Q: The target is acylphosphatase: MIANVIRHVVFRGRVQGVGFRDFVLEEAAQQGLEGWVRNRADRVSVEAVFSGPGDVVATVIEVCRMGPPAARVDALDQRDGTTQELALGQPGSFVRVPTL

The starting antibody Fv is: VH: DVQLQESGPSLVKPSQTLSLTCSVTGDSIKKYAWSWIRKFPGNRLEYMGYVNNSGDTGYNPSLKSRISITRDTSKNQYYLDLNSVTTEDTATYYCANKGGSYWGQGTLVTVSA VL: DIVLTQSPATLSVTPGNSVSLSCRASQSVFIALHWYQQKSHESPRLLIKYAKMLASGIPSRFSGSGSGTDFTLSINSVETEDFGMYFCQQQYGQHNTFGGGTKLEIK

With each chain numbered sequentially, where do they meet?

A: Mostly on the target's helices. The heavy chain faces target Asp22, Leu25, Glu26 and Gln30, while the light chain covers Glu27, Gln31 and a stretch from Asp55 to Met66. All structures and binding outcomes here are computed, not measured.

Q: What does heavy-chain Lys98Asn do?

A: It underperforms badly in silico. Lysine forms a salt bridge with target Glu26 and rests against Gln30. Shorter, neutral asparagine cannot supply that bridge, which may be why no reliable pose emerges.

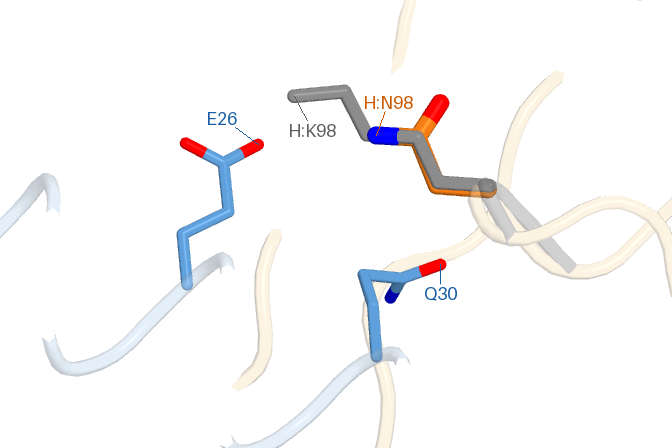
Heavy-chain Lys98Asn is overlaid on the earlier pose, old side chain gray and new orange, with target Glu26 and Gln30 blue. Only one of the repeated predictions is pictured each time, with dashes for its possible hydrogen bonds; the text counts only contacts that most of the models share.

Q: And light-chain Tyr50Asp?

A: Predicted affinity is far lower. Tyrosine hydrogen-bonds to target Glu27 and Gln31 and lies against Gln31, Thr59 and Val63. The variant's placement is uncertain, but aspartate presumably sacrifices that packing and repels Glu27.

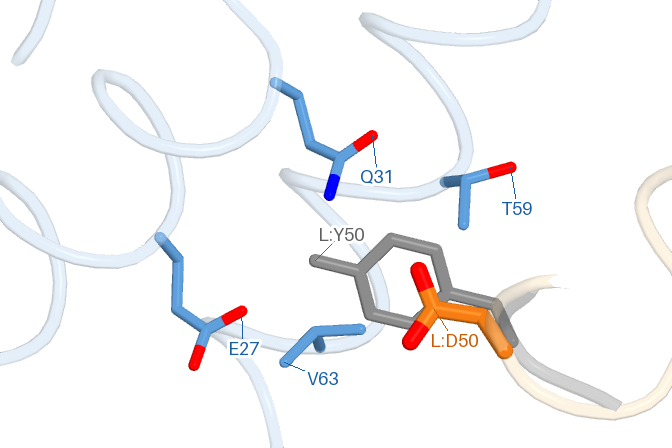
Light-chain Tyr50Asp is overlaid on the earlier pose beside target Glu27, Gln31, Thr59 and Val63.

Q: Light-chain Phe30Ile?

A: This variant underperforms in silico. Phenylalanine spans target Glu62, Val63 and Met66, whereas isoleucine reaches only Met66, which light-chain Tyr92 stops touching. Hydrophobicity alone seems insufficient without the ring's breadth.

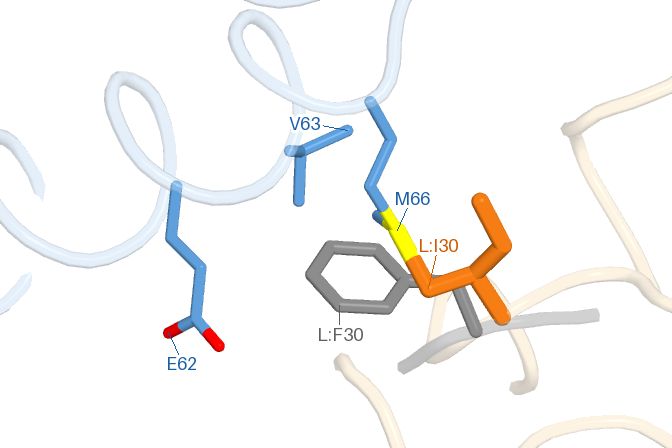
Light-chain Phe30Ile appears with target Glu62, Val63 and Met66.

Q: What about heavy-chain Asn53Arg + light-chain Phe30Ser?

A: Predicted affinity is lower. Arginine keeps target Leu25 and adds Glu26, but serine loses Glu62 and Val63. New light-chain contacts elsewhere apparently fail to compensate, though neither replacement is isolated.

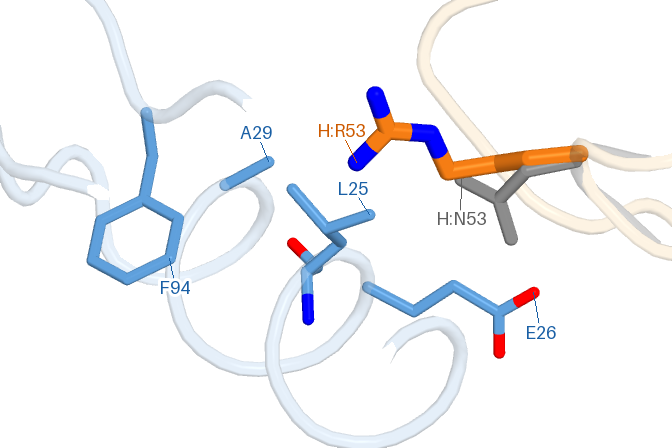
Heavy-chain Asn53Arg appears with target Leu25, Glu26, Ala29 and Phe94, the old binder overlaid on the new pose.

Q: Light-chain Ile31Tyr?

A: In silico, it underperforms severely. Isoleucine sits against target Val63, and tyrosine yields no dependable pose, perhaps because its ring is too bulky there.

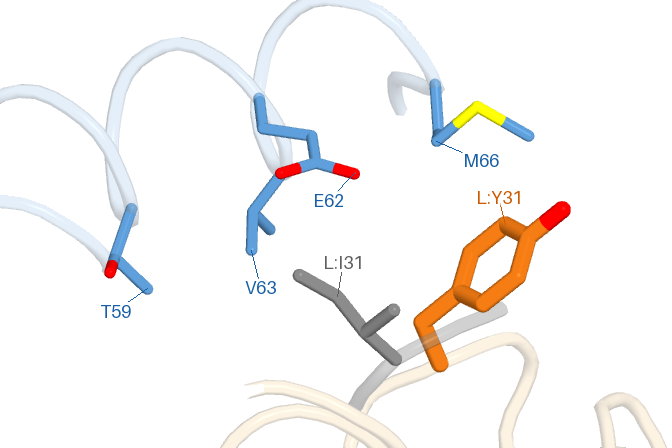
Light-chain Ile31Tyr is shown with target Thr59, Glu62, Val63 and Met66.

Q: Heavy-chain Tyr32Phe + light-chain Tyr92Arg?

A: Predicted affinity is about the same, so the starting design remains the reference. Either ring at heavy-chain 32 merely grazes the target, and arginine preserves tyrosine's contact with target Met66.

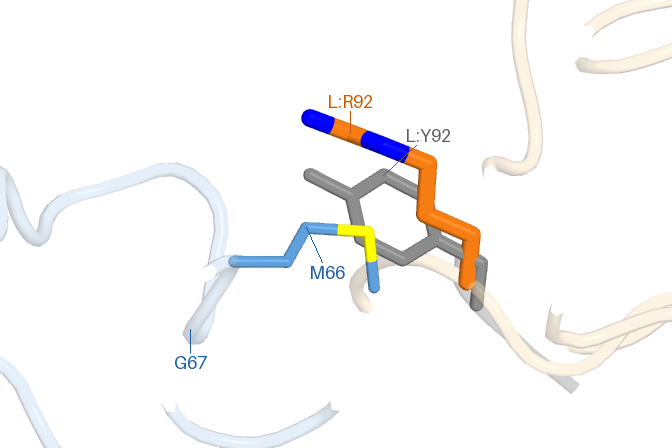
Light-chain Tyr92Arg appears beside target Met66 and Gly67.

Q: How does heavy-chain Ala33Pro fare?

A: It outperforms in silico and becomes the reference. Alanine only brushes target Gln30, while proline's compact ring settles against Ala29 and Gln30, plausibly filling a gap. Heavy-chain Asp56 gains a salt bridge to target Arg96, and heavy-chain Lys98 a hydrogen bond to Gln30, although light-chain Tyr92 leaves Met66.

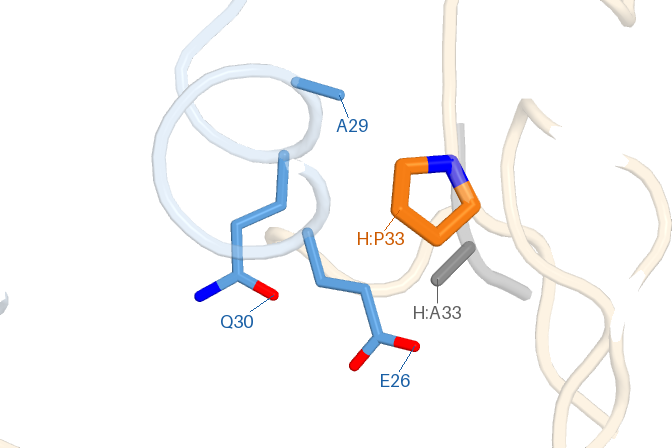
Heavy-chain Ala33Pro is shown with target Glu26, Ala29 and Gln30.

Q: And light-chain Tyr92Gly?

A: Predicted affinity is higher, so glycine joins proline in the reference. In the proline design, this tyrosine touches target Phe23 and Gly67 and hydrogen-bonds to the latter's backbone; glycine makes no lasting contact. Heavy-chain Lys98 gains packing against target Glu26, but other interactions disappear, including the Arg96 bridge. The contacts do not explain the gain.

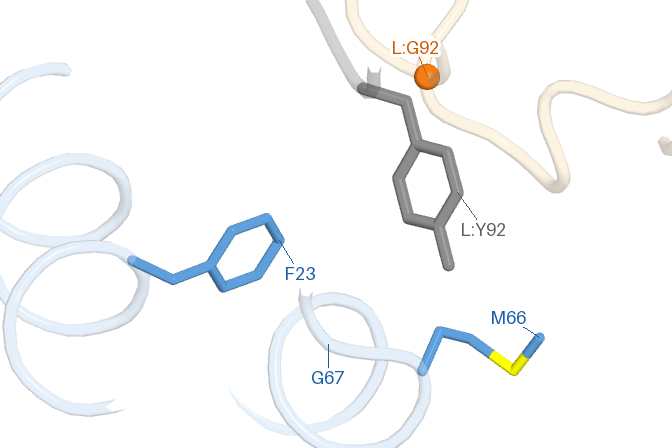
Light-chain Tyr92Gly appears with target Phe23, Met66 and Gly67.

Q: Heavy-chain Tyr32Phe + light-chain Lys49Glu?

A: The pair underperforms heavily in silico. Phenylalanine stays peripheral, and glutamate keeps lysine's hydrogen bond to target Gln31. However, light-chain Tyr50 loses its own bond to Gln31, and light-chain Met53 leaves target Asp55. Charge reversal near an acidic surface is a plausible but unisolated cause.

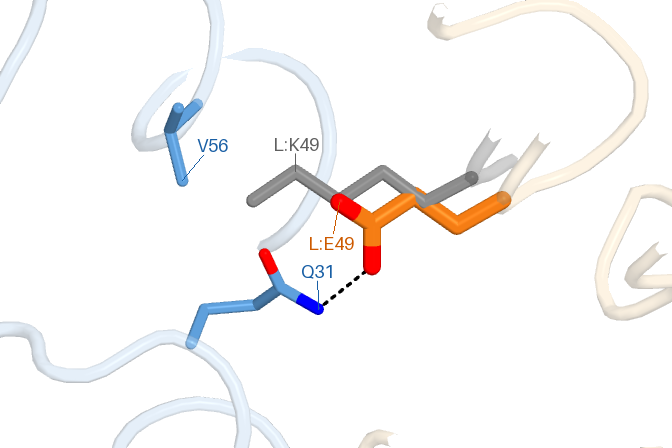
Light-chain Lys49Glu is drawn with target Gln31 and Val56.

Q: Heavy-chain Asn53Tyr + Ser54Asn?

A: Together they lower predicted affinity. Tyrosine keeps target Leu25, trades Ala29 for Glu26 and hydrogen-bonds to Asp22. The new asparagine loses serine's faint contacts with target Leu25 and Arg96, and heavy-chain Lys98 loses its Glu26 packing. An added hydrogen bond evidently guarantees nothing.

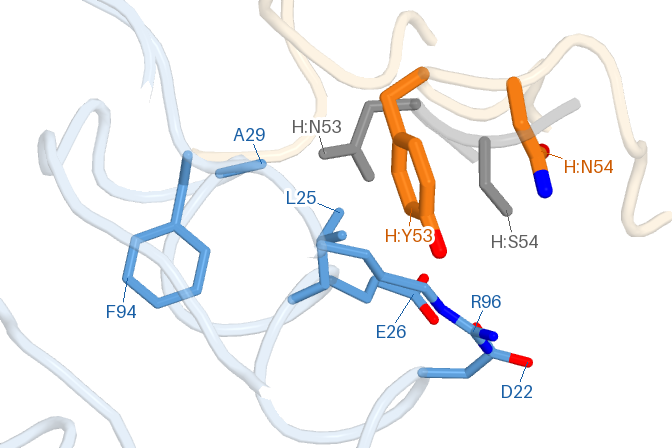
Heavy-chain Asn53Tyr + Ser54Asn appears with target Asp22, Leu25, Glu26, Ala29, Phe94 and Arg96.

Q: What happens with heavy-chain Gly99Asp?

A: Predicted affinity is much lower. Glycine skims target Gln30, and the variant cannot be placed reliably. Aspartate may crowd this spot or bring unwelcome charge toward the acidic helix.

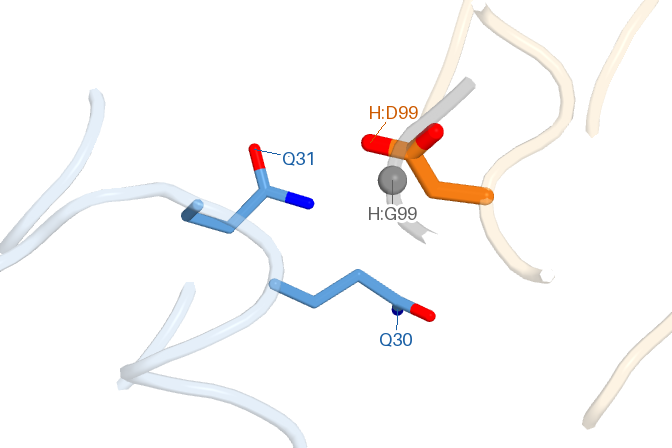
Heavy-chain Gly99Asp is shown beside target Gln30 and Gln31.

Q: Heavy-chain Pro33Met + light-chain Gln91Leu?

A: This underperforms by a wide margin in silico. Methionine retains proline's contacts with target Glu26, Ala29 and Gln30, but nonpolar leucine cannot reproduce glutamine's hydrogen bond to Gln30. Heavy-chain Asn53 also loses target Leu25 and Ala29. Either replacement could be responsible.

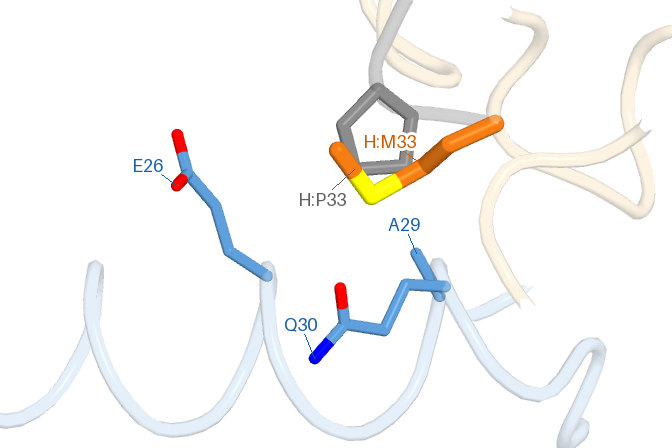
Heavy-chain Pro33Met appears with target Glu26, Ala29 and Gln30.

Q: Heavy-chain Gly99Glu + light-chain Tyr50Glu?

A: Predicted affinity is far lower, with no trustworthy pose. Acids replace both the glycine beside target Gln30 and the ring bonded to Glu27 and Gln31, probably combining repulsion with lost packing.

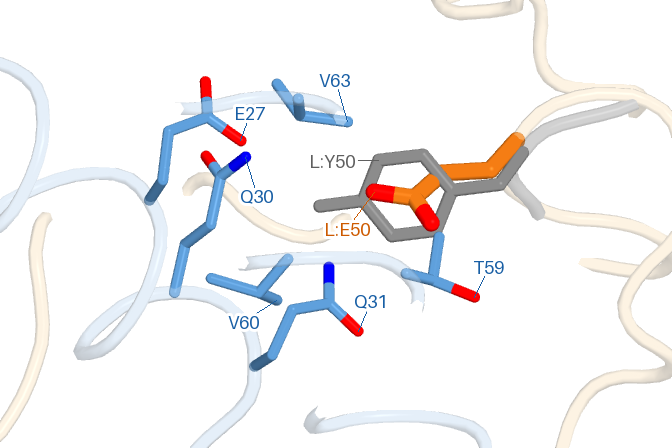
Light-chain Tyr50Glu is overlaid on the earlier pose near target Glu27, Gln30, Gln31, Thr59, Val60 and Val63.

Q: Heavy-chain Lys98Tyr?

A: It underperforms sharply in silico and finds no convincing placement. Like asparagine, tyrosine cannot form lysine's salt bridge to target Glu26, suggesting that bulk is no substitute for charge.

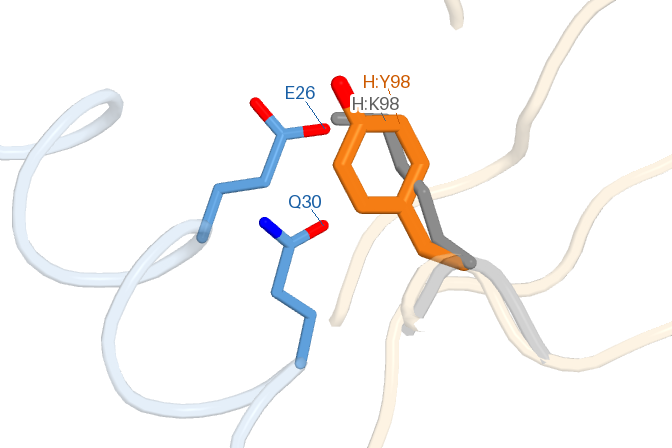
Heavy-chain Lys98Tyr is overlaid on the earlier pose beside target Glu26 and Gln30.

Q: Heavy-chain Tyr32Gln?

A: Predicted affinity barely moves, and the reference stands. Glancing contacts with target Ala29 and Gly32 become equally faint ones with Ala29 and Gln30. Heavy-chain Asn52 gains a hydrogen bond to target Glu26, possibly offsetting packing lost nearby.

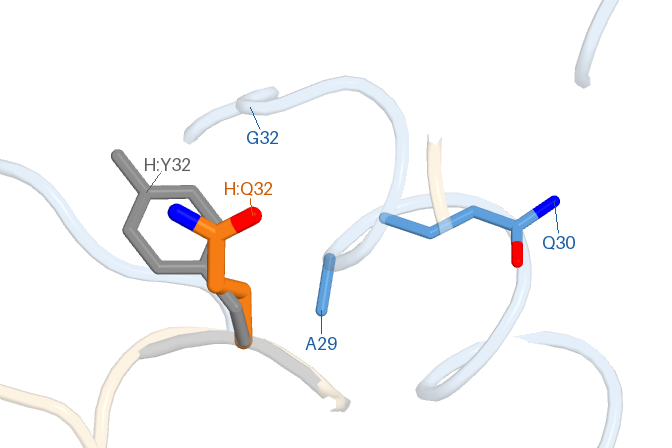
Heavy-chain Tyr32Gln appears with target Ala29, Gln30 and Gly32.

Q: What about heavy-chain Asp56Arg + Gly99Ala?

A: The variant outperforms in silico, and both replacements enter the reference. Arginine turns a like-charge encounter with target Asp22 into a salt bridge, despite now lying near positive Arg96. Alanine nestles against target Gln30, which glycine hardly reaches. Heavy-chain Tyr50 and Asn52 gain hydrogen bonds to target Glu26, and light-chain Phe30 regains Val63. Both replacements look helpful, but their contributions cannot be separated.

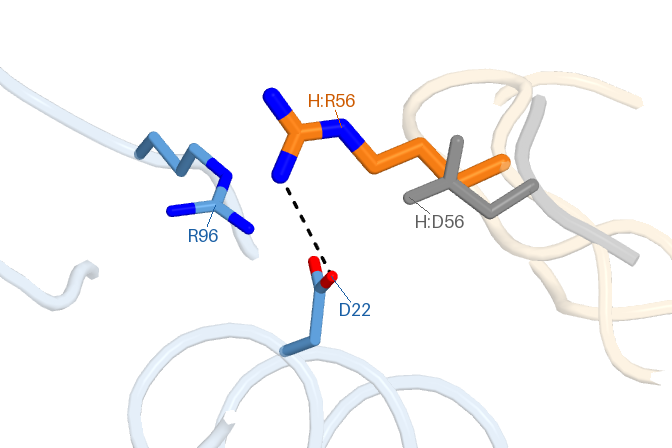
Heavy-chain Asp56Arg is drawn with target Asp22 and Arg96.

Q: Light-chain Phe30Lys?

A: Predicted affinity is much lower. Lysine holds only target Met66, losing Glu62 and Val63 just as isoleucine and serine do. Despite Glu62's charge, this patch appears to prefer a broad ring.

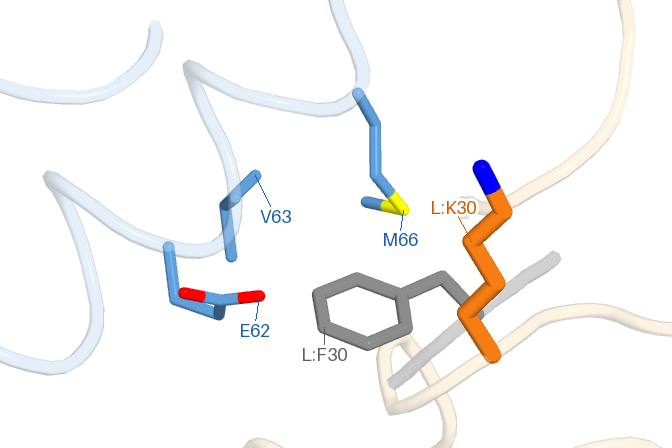
Light-chain Phe30Lys appears with target Glu62, Val63 and Met66.

Q: Heavy-chain Tyr32Arg?

A: It roughly ties in silico and is not kept. Like tyrosine, arginine only grazes target Ala29 and Gly32, adding a faint touch on target Gly92. This position seems too peripheral to matter much.

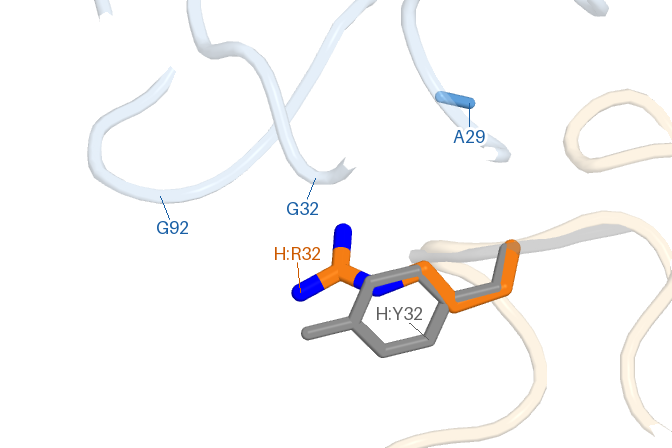
Heavy-chain Tyr32Arg is shown with target Ala29, Gly32 and Gly92.

Q: Which design comes out best?

A: Heavy-chain Ala33Pro + Asp56Arg + Gly99Ala with light-chain Tyr92Gly. Its predicted affinity is far higher than the starting design's, and its interface is modelled with confidence.

Its sequence is: VH: DVQLQESGPSLVKPSQTLSLTCSVTGDSIKKYPWSWIRKFPGNRLEYMGYVNNSGRTGYNPSLKSRISITRDTSKNQYYLDLNSVTTEDTATYYCANKAGSYWGQGTLVTVSA VL: DIVLTQSPATLSVTPGNSVSLSCRASQSVFIALHWYQQKSHESPRLLIKYAKMLASGIPSRFSGSGSGTDFTLSINSVETEDFGMYFCQQQGGQHNTFGGGTKLEIK

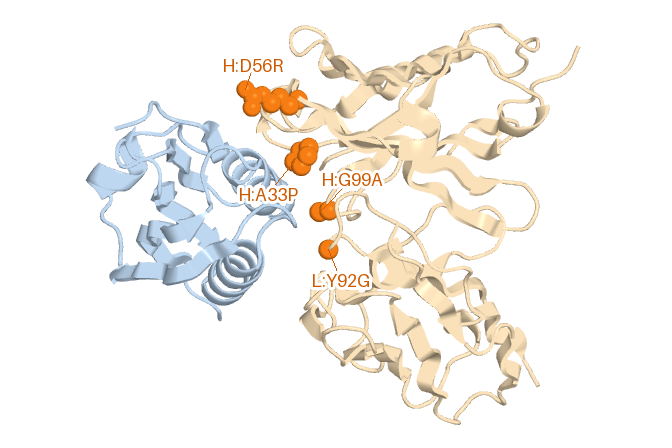
The final complex shows the target in pale blue and the binder in pale orange, with changed side chains as orange spheres.

Q: What does this target want from a binder?

A: On the heavy chain, the predictions favor positive charges facing target acids: Lys98 at Glu26 and Arg56 at Asp22. Heavy-chain Tyr50 and Asn52 add hydrogen bonds to Glu26, while compact heavy-chain Pro33, Asn53 and Ala99 fit against the same helix.

On the light chain, they favor aromatic Phe30 and Tyr50, with Ile31, around target Val63. Light-chain Lys49 and Gln91 supply hydrogen bonds to target Gln31 and Gln30, and glycine is preferred to tyrosine at light-chain 92.

They disfavor acids at heavy-chain 99 and light-chain 50, and probably light-chain 49, along with tyrosine at light-chain 31 and loss of either key ring or the heavy-chain Lys98 charge. Heavy-chain 32 tolerates varied side chains without predicted gain.